The starting design is a nanobody with no well-defined position on its target, an archaeal PaREP1/PaREP8 family protein from environmental samples. All structures here are predicted, and each verdict on binding is computed from them rather than measured.

Target sequence: MEPADVNDALGRVREALARVLDLYAKGAISIRDGSMERALLELARSLRPMEALVGPQEVVRRPYVGLSTEVELLSGLATALRLRMIQVGKVNVSGVEDFFKRLRDVVERLNSALSGGP

Starting nanobody: QVQLVESGGGPVEAGGSLRLSCAASGRTFGMYAIAWFRQAPGKEREFLSVLPGFSDTPSIADSVKGRFTMSRDPAKITVYLQMNGLKPEDTAVYYCAAQDIFSGRNLNSAEQYDDWGQGTQVTVSS

Computed backbone of the complex, before any changes:
Amino acid sequence: MEPADVNDALGRVREALARVLDLYAKGAISIRDGSMERALLELARSLRPMEALVGPQEVVRRPYVGLSTEVELLSGLATALRLRMIQVGKVNVSGVEDFFKRLRDVVERLNSALSGGP
Amino acid sequence: QVQLVESGGGPVEAGGSLRLSCAASGRTFGMYAIAWFRQAPGKEREFLSVLPGFSDTPSIADSVKGRFTMSRDPAKITVYLQMNGLKPEDTAVYYCAAQDIFSGRNLNSAEQYDDWGQGTQVTVSS
């Protein structure tokens, strides 16, 4: 089922990321296990509804300006994490860290935009 | 909600070192930012350092950079604040705090943290 709004889409991204981090903490980092590769695929998939919801139809007065580009970069990074894991045979930890930092920035911007700020 | 328990405070002579521990309930690794703050008598809580969720690379306040470091145990349950070169002005109650990383709130502001430990007293004598 497609998410109804940005907050619902963020919740789905959060759940997918939590699975990746849980597998990492348990040491399930090898392509031979298969679990991490599938979790990275689901992380990448979870970002597609968010891309659609923050779309390019931002108006000049909205604080969304540039946010669709950031979400697209996140989606690209999640895809690259999976592809790199297939190539190397284990999860790219620095790539997960970069994804995490960028997601955090996107969440801050989204929350600011939705609250309307003074 | 995360439960946090600090330990390791106490009296120390100037120039000395202490390591504070923060034990977090449940699984916080990757889903919560864990930060250290301190509060000296008559002052507002001061940000010291934070581990922002997944990363083991802390962000450390300029006022204590070079003297304080922050780390996490290998099991990802306990967070540490290593304090070296302690000075009388470091005397304070030291707190650990947790914030859900998806709240989108400022990591350096005490009022943005939902969960707090009880605090541990550090007293630096000259």

Residues are numbered sequentially along each chain, not by an antibody scheme. Every swap is made in the incumbent, the best binder so far.

What comes of G to V at position 53 and F to R at position 54, both in CDR2?

Result: The pair is predicted to be deleterious. It adds a branched side chain and trades an aromatic ring for a positive charge. Neither design has a reliable placement, so contacts cannot explain the decline.

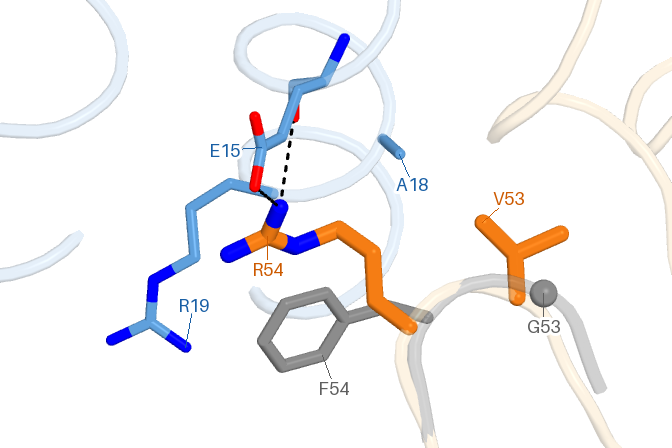
G to V at 53 and F to R at 54 near target E15, A18 and R19, with the old binder laid onto the new pose, old side chains gray, new ones orange and target residues blue. These views use one predicted model apiece and draw its polar contacts as dashes; only those that persist from model to model count as bonds in the text.

What about G to A at position 53 in CDR2, with I to L at position 101 in CDR3?

Result: These swaps are predicted to be beneficial, and both are kept. The binder now takes a definite position. Its A53 makes a backbone hydrogen bond to target R104, while its L101 rests against target R104, V107 and E108 and makes a backbone hydrogen bond to N111. Alanine may steady its loop, or leucine may fit the helical surface better than isoleucine.

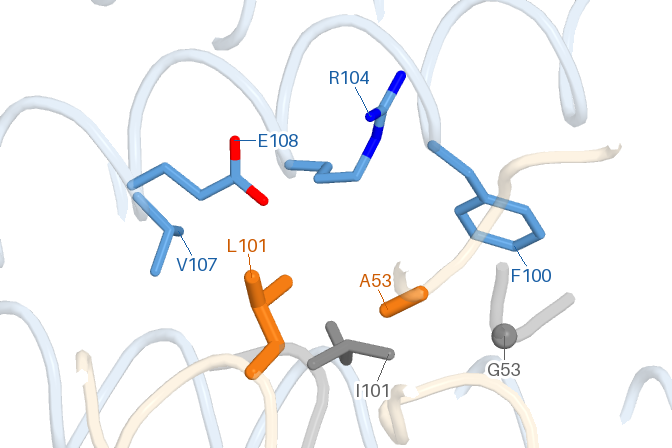
G to A at 53 and I to L at 101, with target F100, R104, V107 and E108.

How does the binder fare with T to I at position 28 in CDR1 and F to E at position 54?

Result: A strongly deleterious effect is predicted. In the incumbent, T28 touches target A18 and F54 lies against target L17, L21 and F100. The variant has no clear placement, plausibly because a charged glutamate suits that hydrophobic patch poorly.

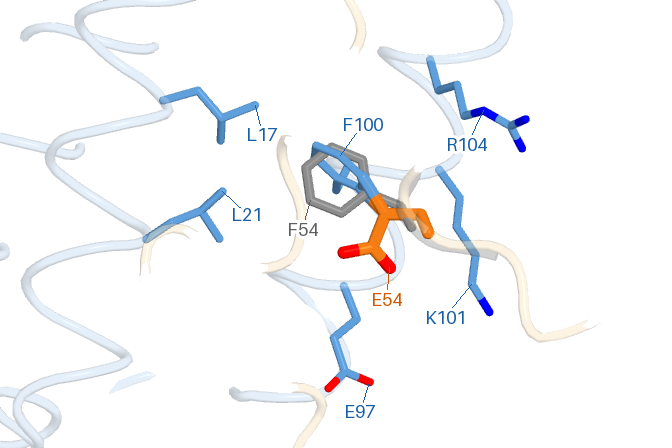
F to E at 54, with target L17, L21 and F100.

What follows from P to R at position 52 in CDR2 and S to N at position 103 in CDR3?

Result: This round is predicted to be strongly beneficial and supplies the new incumbent. Where proline only grazes target R104 and E108, arginine forms salt bridges with D105 and E108 and lies along R104. Binder A53 also gains packing against R104. The two acidic partners probably outweigh the repulsion between the arginines. Binder position 103 just brushes target N111 before and after, so the contacts point to R52, though its effect is not isolated.

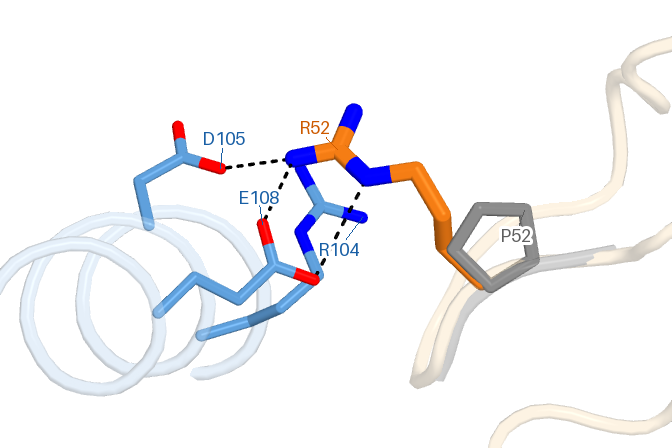
P to R at 52, with target R104, D105 and E108.

What happens in CDR3 with D to S at position 100 and N to Y at position 103?

Result: The change is predicted to be highly deleterious. Binder D100 forms a salt bridge with target R14 that neutral serine cannot supply, and the placement becomes uncertain. A bulky tyrosine near target N111 may add to the cost.

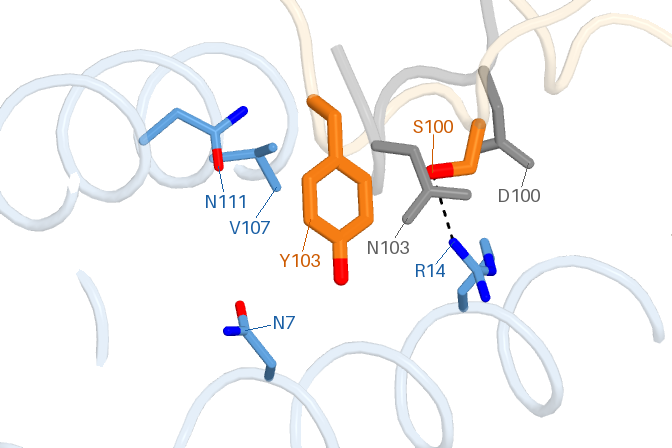
D to S at 100 and N to Y at 103, with target N7, R14, V107 and N111.

And R to Y at position 52, together with G to S at position 104 in CDR3?

Result: The prediction is strongly deleterious, with no settled binding mode. Tyrosine lacks the charge that pairs binder R52 with target D105 and E108, a likely cause. Binder G104 hardly meets target N111, but its backbone freedom could matter too.

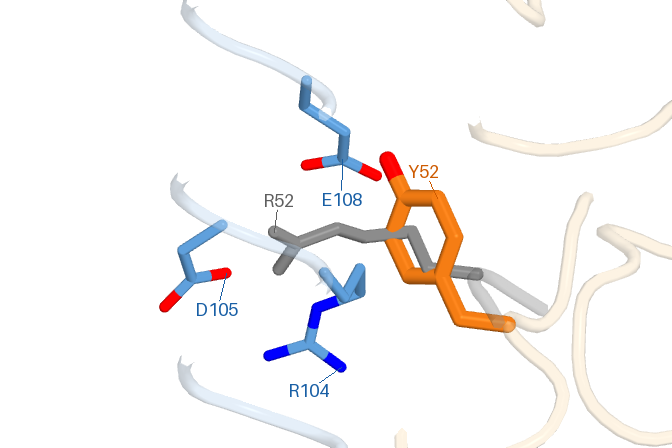
R to Y at 52, laid onto the earlier pose beside target R104, D105 and E108.

What is the effect of G to L at position 30 in CDR1 and N to G at position 106 in CDR3?

Result: Together they are predicted to be beneficial, and both carry forward. Binder G30 has no consistent contact, whereas leucine reaches target L21, probably covering more of the hydrophobic patch that binder F54 uses. Binder position 106 has no steady partner in either form, although an indirect effect on the loop is possible.

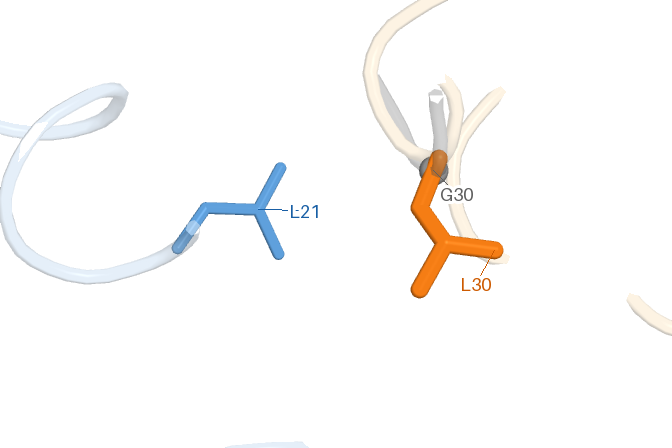
G to L at 30, with target L21.

How do A to W at position 53 and F to A at position 54 turn out?

Result: They are predicted to be severely deleterious. In the incumbent, A53 fits against target R104 and F54 covers target L17, L21 and F100; the variant cannot be placed reliably. Tryptophan may crowd the first spot while alanine leaves the second bare.

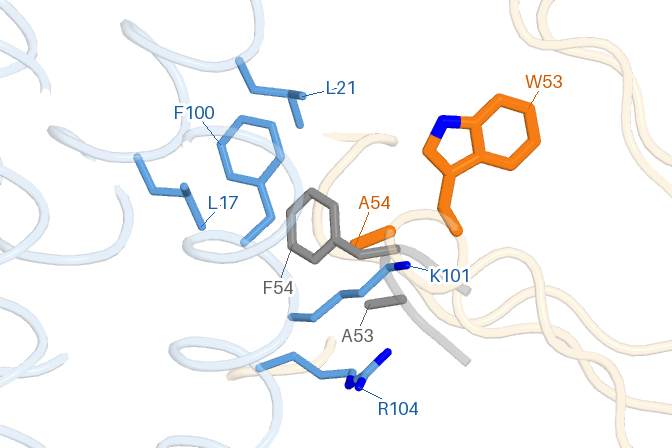
A to W at 53 and F to A at 54, laid onto the earlier pose by target L17, L21, F100 and R104.

What if CDR3 takes L to M at position 101 and F to Y at position 102?

Result: Though chemically modest, the pair is predicted to be strongly deleterious, leaving no dependable pose. Binder F102 nestles among target L10, V13, R14, L17 and V107, a mostly nonpolar site that may not accept a hydroxyl. Flexible methionine may also fit target R104, V107 and E108 less snugly than leucine.

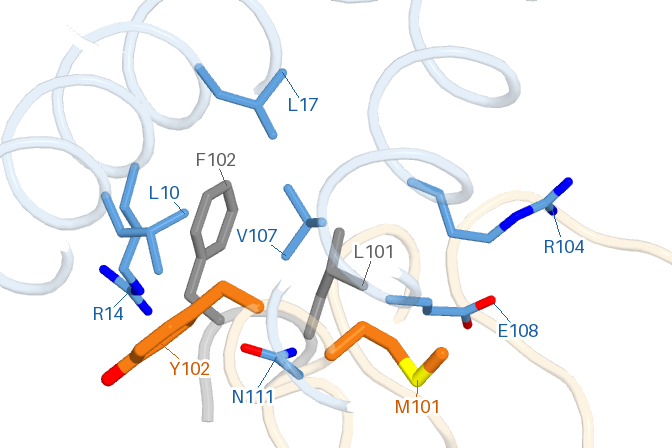
L to M at 101 and F to Y at 102, laid onto the earlier pose by target L10, R14, L17, R104 and V107.

Where do F to V at position 54 and D to Y at position 100 lead?

Result: A large deleterious change is predicted, and the binder's position is unresolved. Valine offers less surface than phenylalanine to target L17, L21 and F100, and tyrosine cannot replace the salt bridge to target R14. Either loss could be responsible.

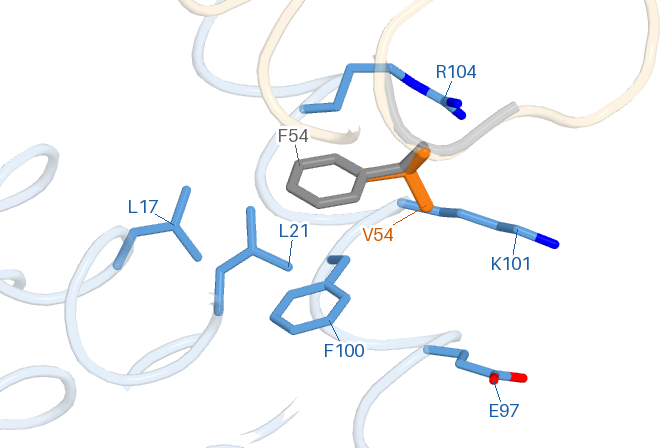
F to V at 54, laid onto the earlier pose by target L17, L21 and F100.

What about M to I at position 31 in CDR1 and S to P at position 55 in CDR2?

Result: This combination is predicted to be highly deleterious, with no trustworthy placement. Binder M31 stretches across target R14, A18 and L21, which shorter, branched isoleucine may not manage. Binder S55 only skims target R104, but proline could distort the backbone next to binder F54.

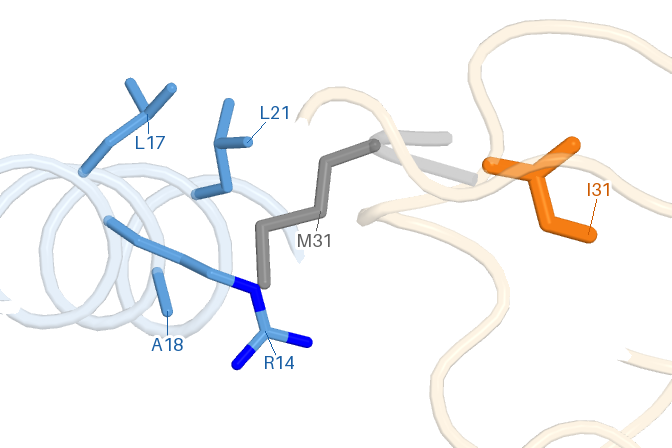
M to I at 31, with target R14, L17, A18 and L21.

How does the design respond to R to K at position 52 and G to N at position 104?

Result: The swaps are predicted to be deleterious. Lysine still lies against target R104 and keeps the salt bridge to E108, but the one to D105 is gone. Binder N104 makes only glancing contact with target E108 and N111. Arginine's broad charged group seems better able to span both acids.

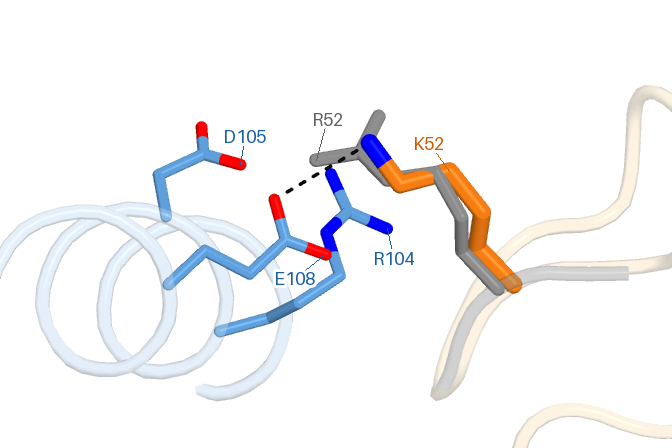
R to K at 52, with target R104, D105 and E108.

What comes of S to G at position 55 with D to Y at position 100?

Result: The predicted effect is strongly deleterious, and no clear pose remains. Binder S55 has little contact to lose, whereas D100 both presses against target R14 and pairs with its charge. Losing the acid is the likelier cause, though glycine may also loosen CDR2.

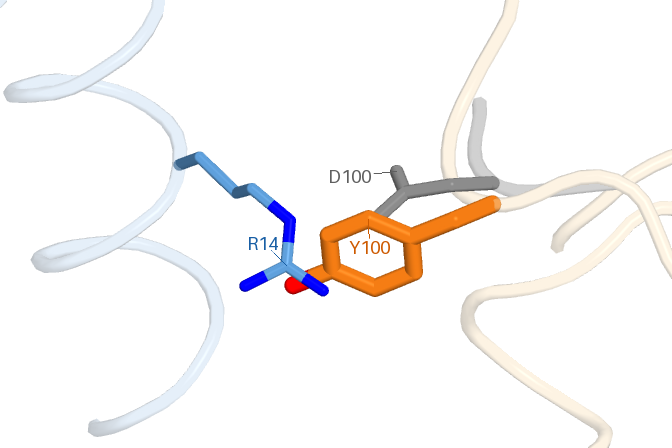
D to Y at 100, laid onto the earlier pose beside target R14.

What happens with M to F at position 31 and F to L at position 54?

Result: Both positions stay hydrophobic, yet the round is predicted to be severely deleterious and the placement is uncertain. A rigid ring may not fit where methionine meets target R14, A18 and L21, and leucine may underfill the patch at target L17, L21 and F100. Shape appears to matter as well as hydrophobicity.

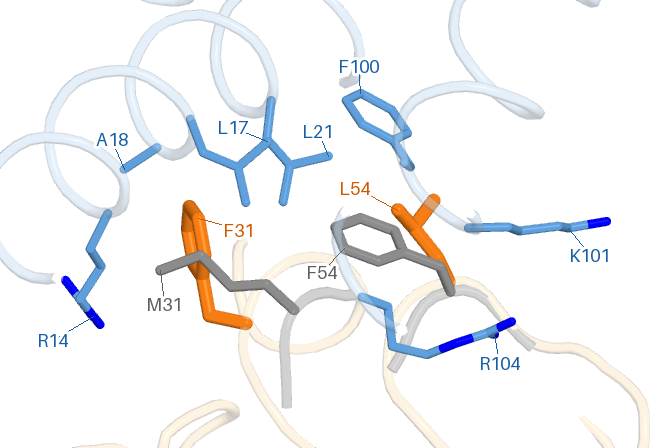
M to F at 31 and F to L at 54, laid onto the earlier pose by target R14, L17, A18, L21 and F100.

How do F to L at position 102 and G to H at position 104 fare?

Result: They are predicted to be strongly deleterious, without a defined binding mode. Leucine probably cannot match the ring's reach across target L10, V13, R14, L17 and V107. Histidine also adds bulk where glycine scarcely meets target N111.

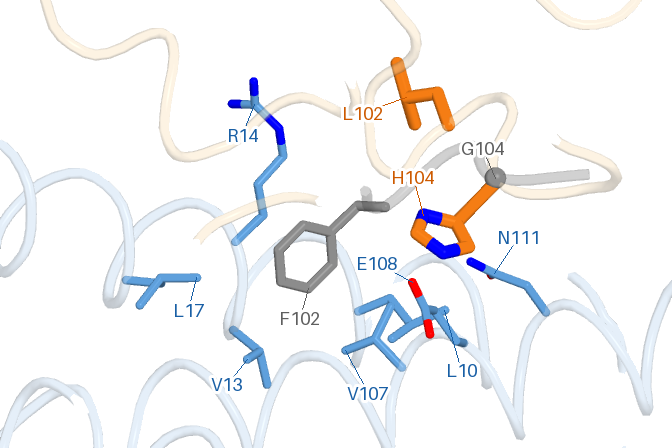
F to L at 102 and G to H at 104, laid onto the earlier pose by target L10, V13, L17, V107 and N111.

And F to L at position 102 with G to Y at position 104?

Result: This too is predicted to be strongly deleterious, and the pose is again unresolved. The shared loss of binder F102 suggests that its packing matters. Both rounds also put a ring in place of binder G104, however, so the causes cannot be separated.

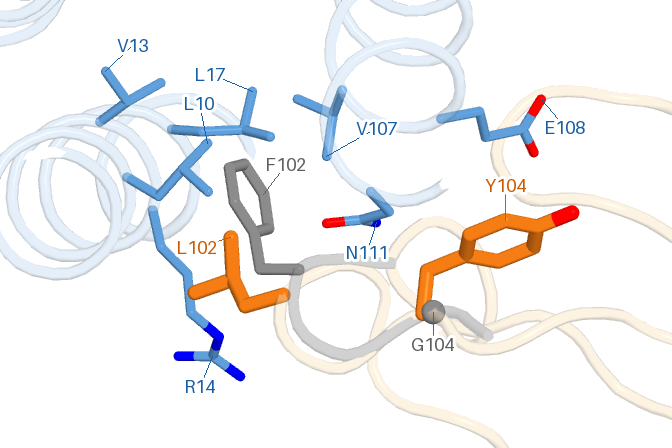
F to L at 102 and G to Y at 104, laid onto the earlier pose by target L10, V13, L17, V107 and N111.

What is the effect of R to M at position 52 and L to A at position 101?

Result: A highly deleterious outcome is predicted, with no firm placement. Methionine is long but cannot form salt bridges with target D105 and E108. Alanine likely gives up much of leucine's packing against target R104, V107 and E108.

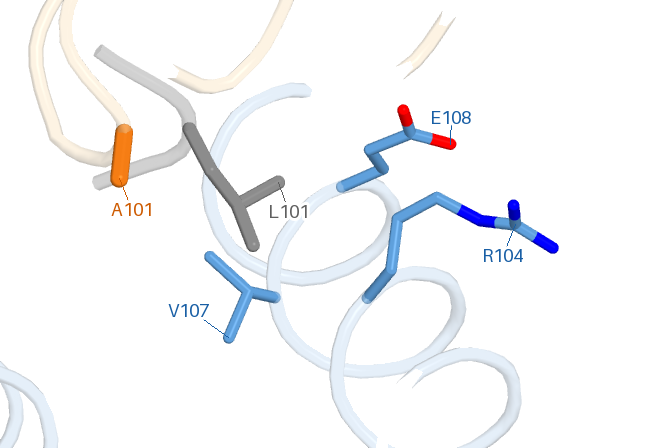
L to A at 101, laid onto the earlier pose by target R104, V107 and E108.

What follows from L to G at position 30 and A to G at position 53?

Result: Restoring these two starting glycines is predicted to be strongly deleterious. It removes the side chains that meet target L21 and R104, and the binder no longer settles into a clear position. Lost packing and more flexible loops may both contribute.

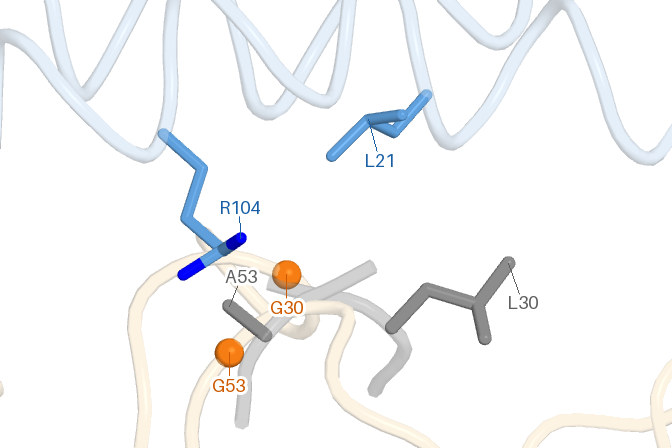
L to G at 30 and A to G at 53, with target L21 and R104.

The best design overall is the incumbent from the seventh round, predicted to be far better than the start and to have a well-defined interface. It carries G to L at position 30, P to R at 52, G to A at 53, I to L at 101, S to N at 103 and N to G at 106.

Final nanobody: QVQLVESGGGPVEAGGSLRLSCAASGRTFLMYAIAWFRQAPGKEREFLSVLRAFSDTPSIADSVKGRFTMSRDPAKITVYLQMNGLKPEDTAVYYCAAQDLFNGRGLNSAEQYDDWGQGTQVTVSS

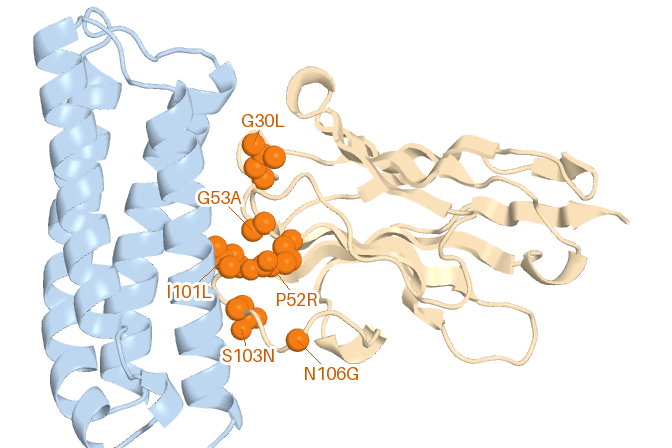
The whole final complex, with the target pale blue, the binder pale orange and side chains that differ from the start as orange spheres.

What does this target want from a binder?

The predictions favor closely fitted hydrophobic side chains on the target's helices, backed by salt bridges. Phenylalanine is preferred at binder position 54, against target L17, L21 and F100, and at binder position 102, against target L10, V13, R14, L17 and V107. Binder L30 and M31 extend the cover around target L21, while the binder's small A53 and larger L101 meet target R104 and add backbone hydrogen bonds to R104 and N111 respectively.

For charge, they favor arginine at binder position 52, spanning target D105 and E108, and aspartate at binder position 100, facing target R14. Binder R27 also pairs with target D22, and binder Y32 hydrogen bonds to target R14, though no round tests either.

They disfavor removing the charges at binder positions 52 and 100, making either phenylalanine smaller or more polar, and returning positions 30 and 53 to glycine. Even conservative swaps at the main contacts appear in poorer designs. Because every swap comes with a partner, each single-position preference remains an inference.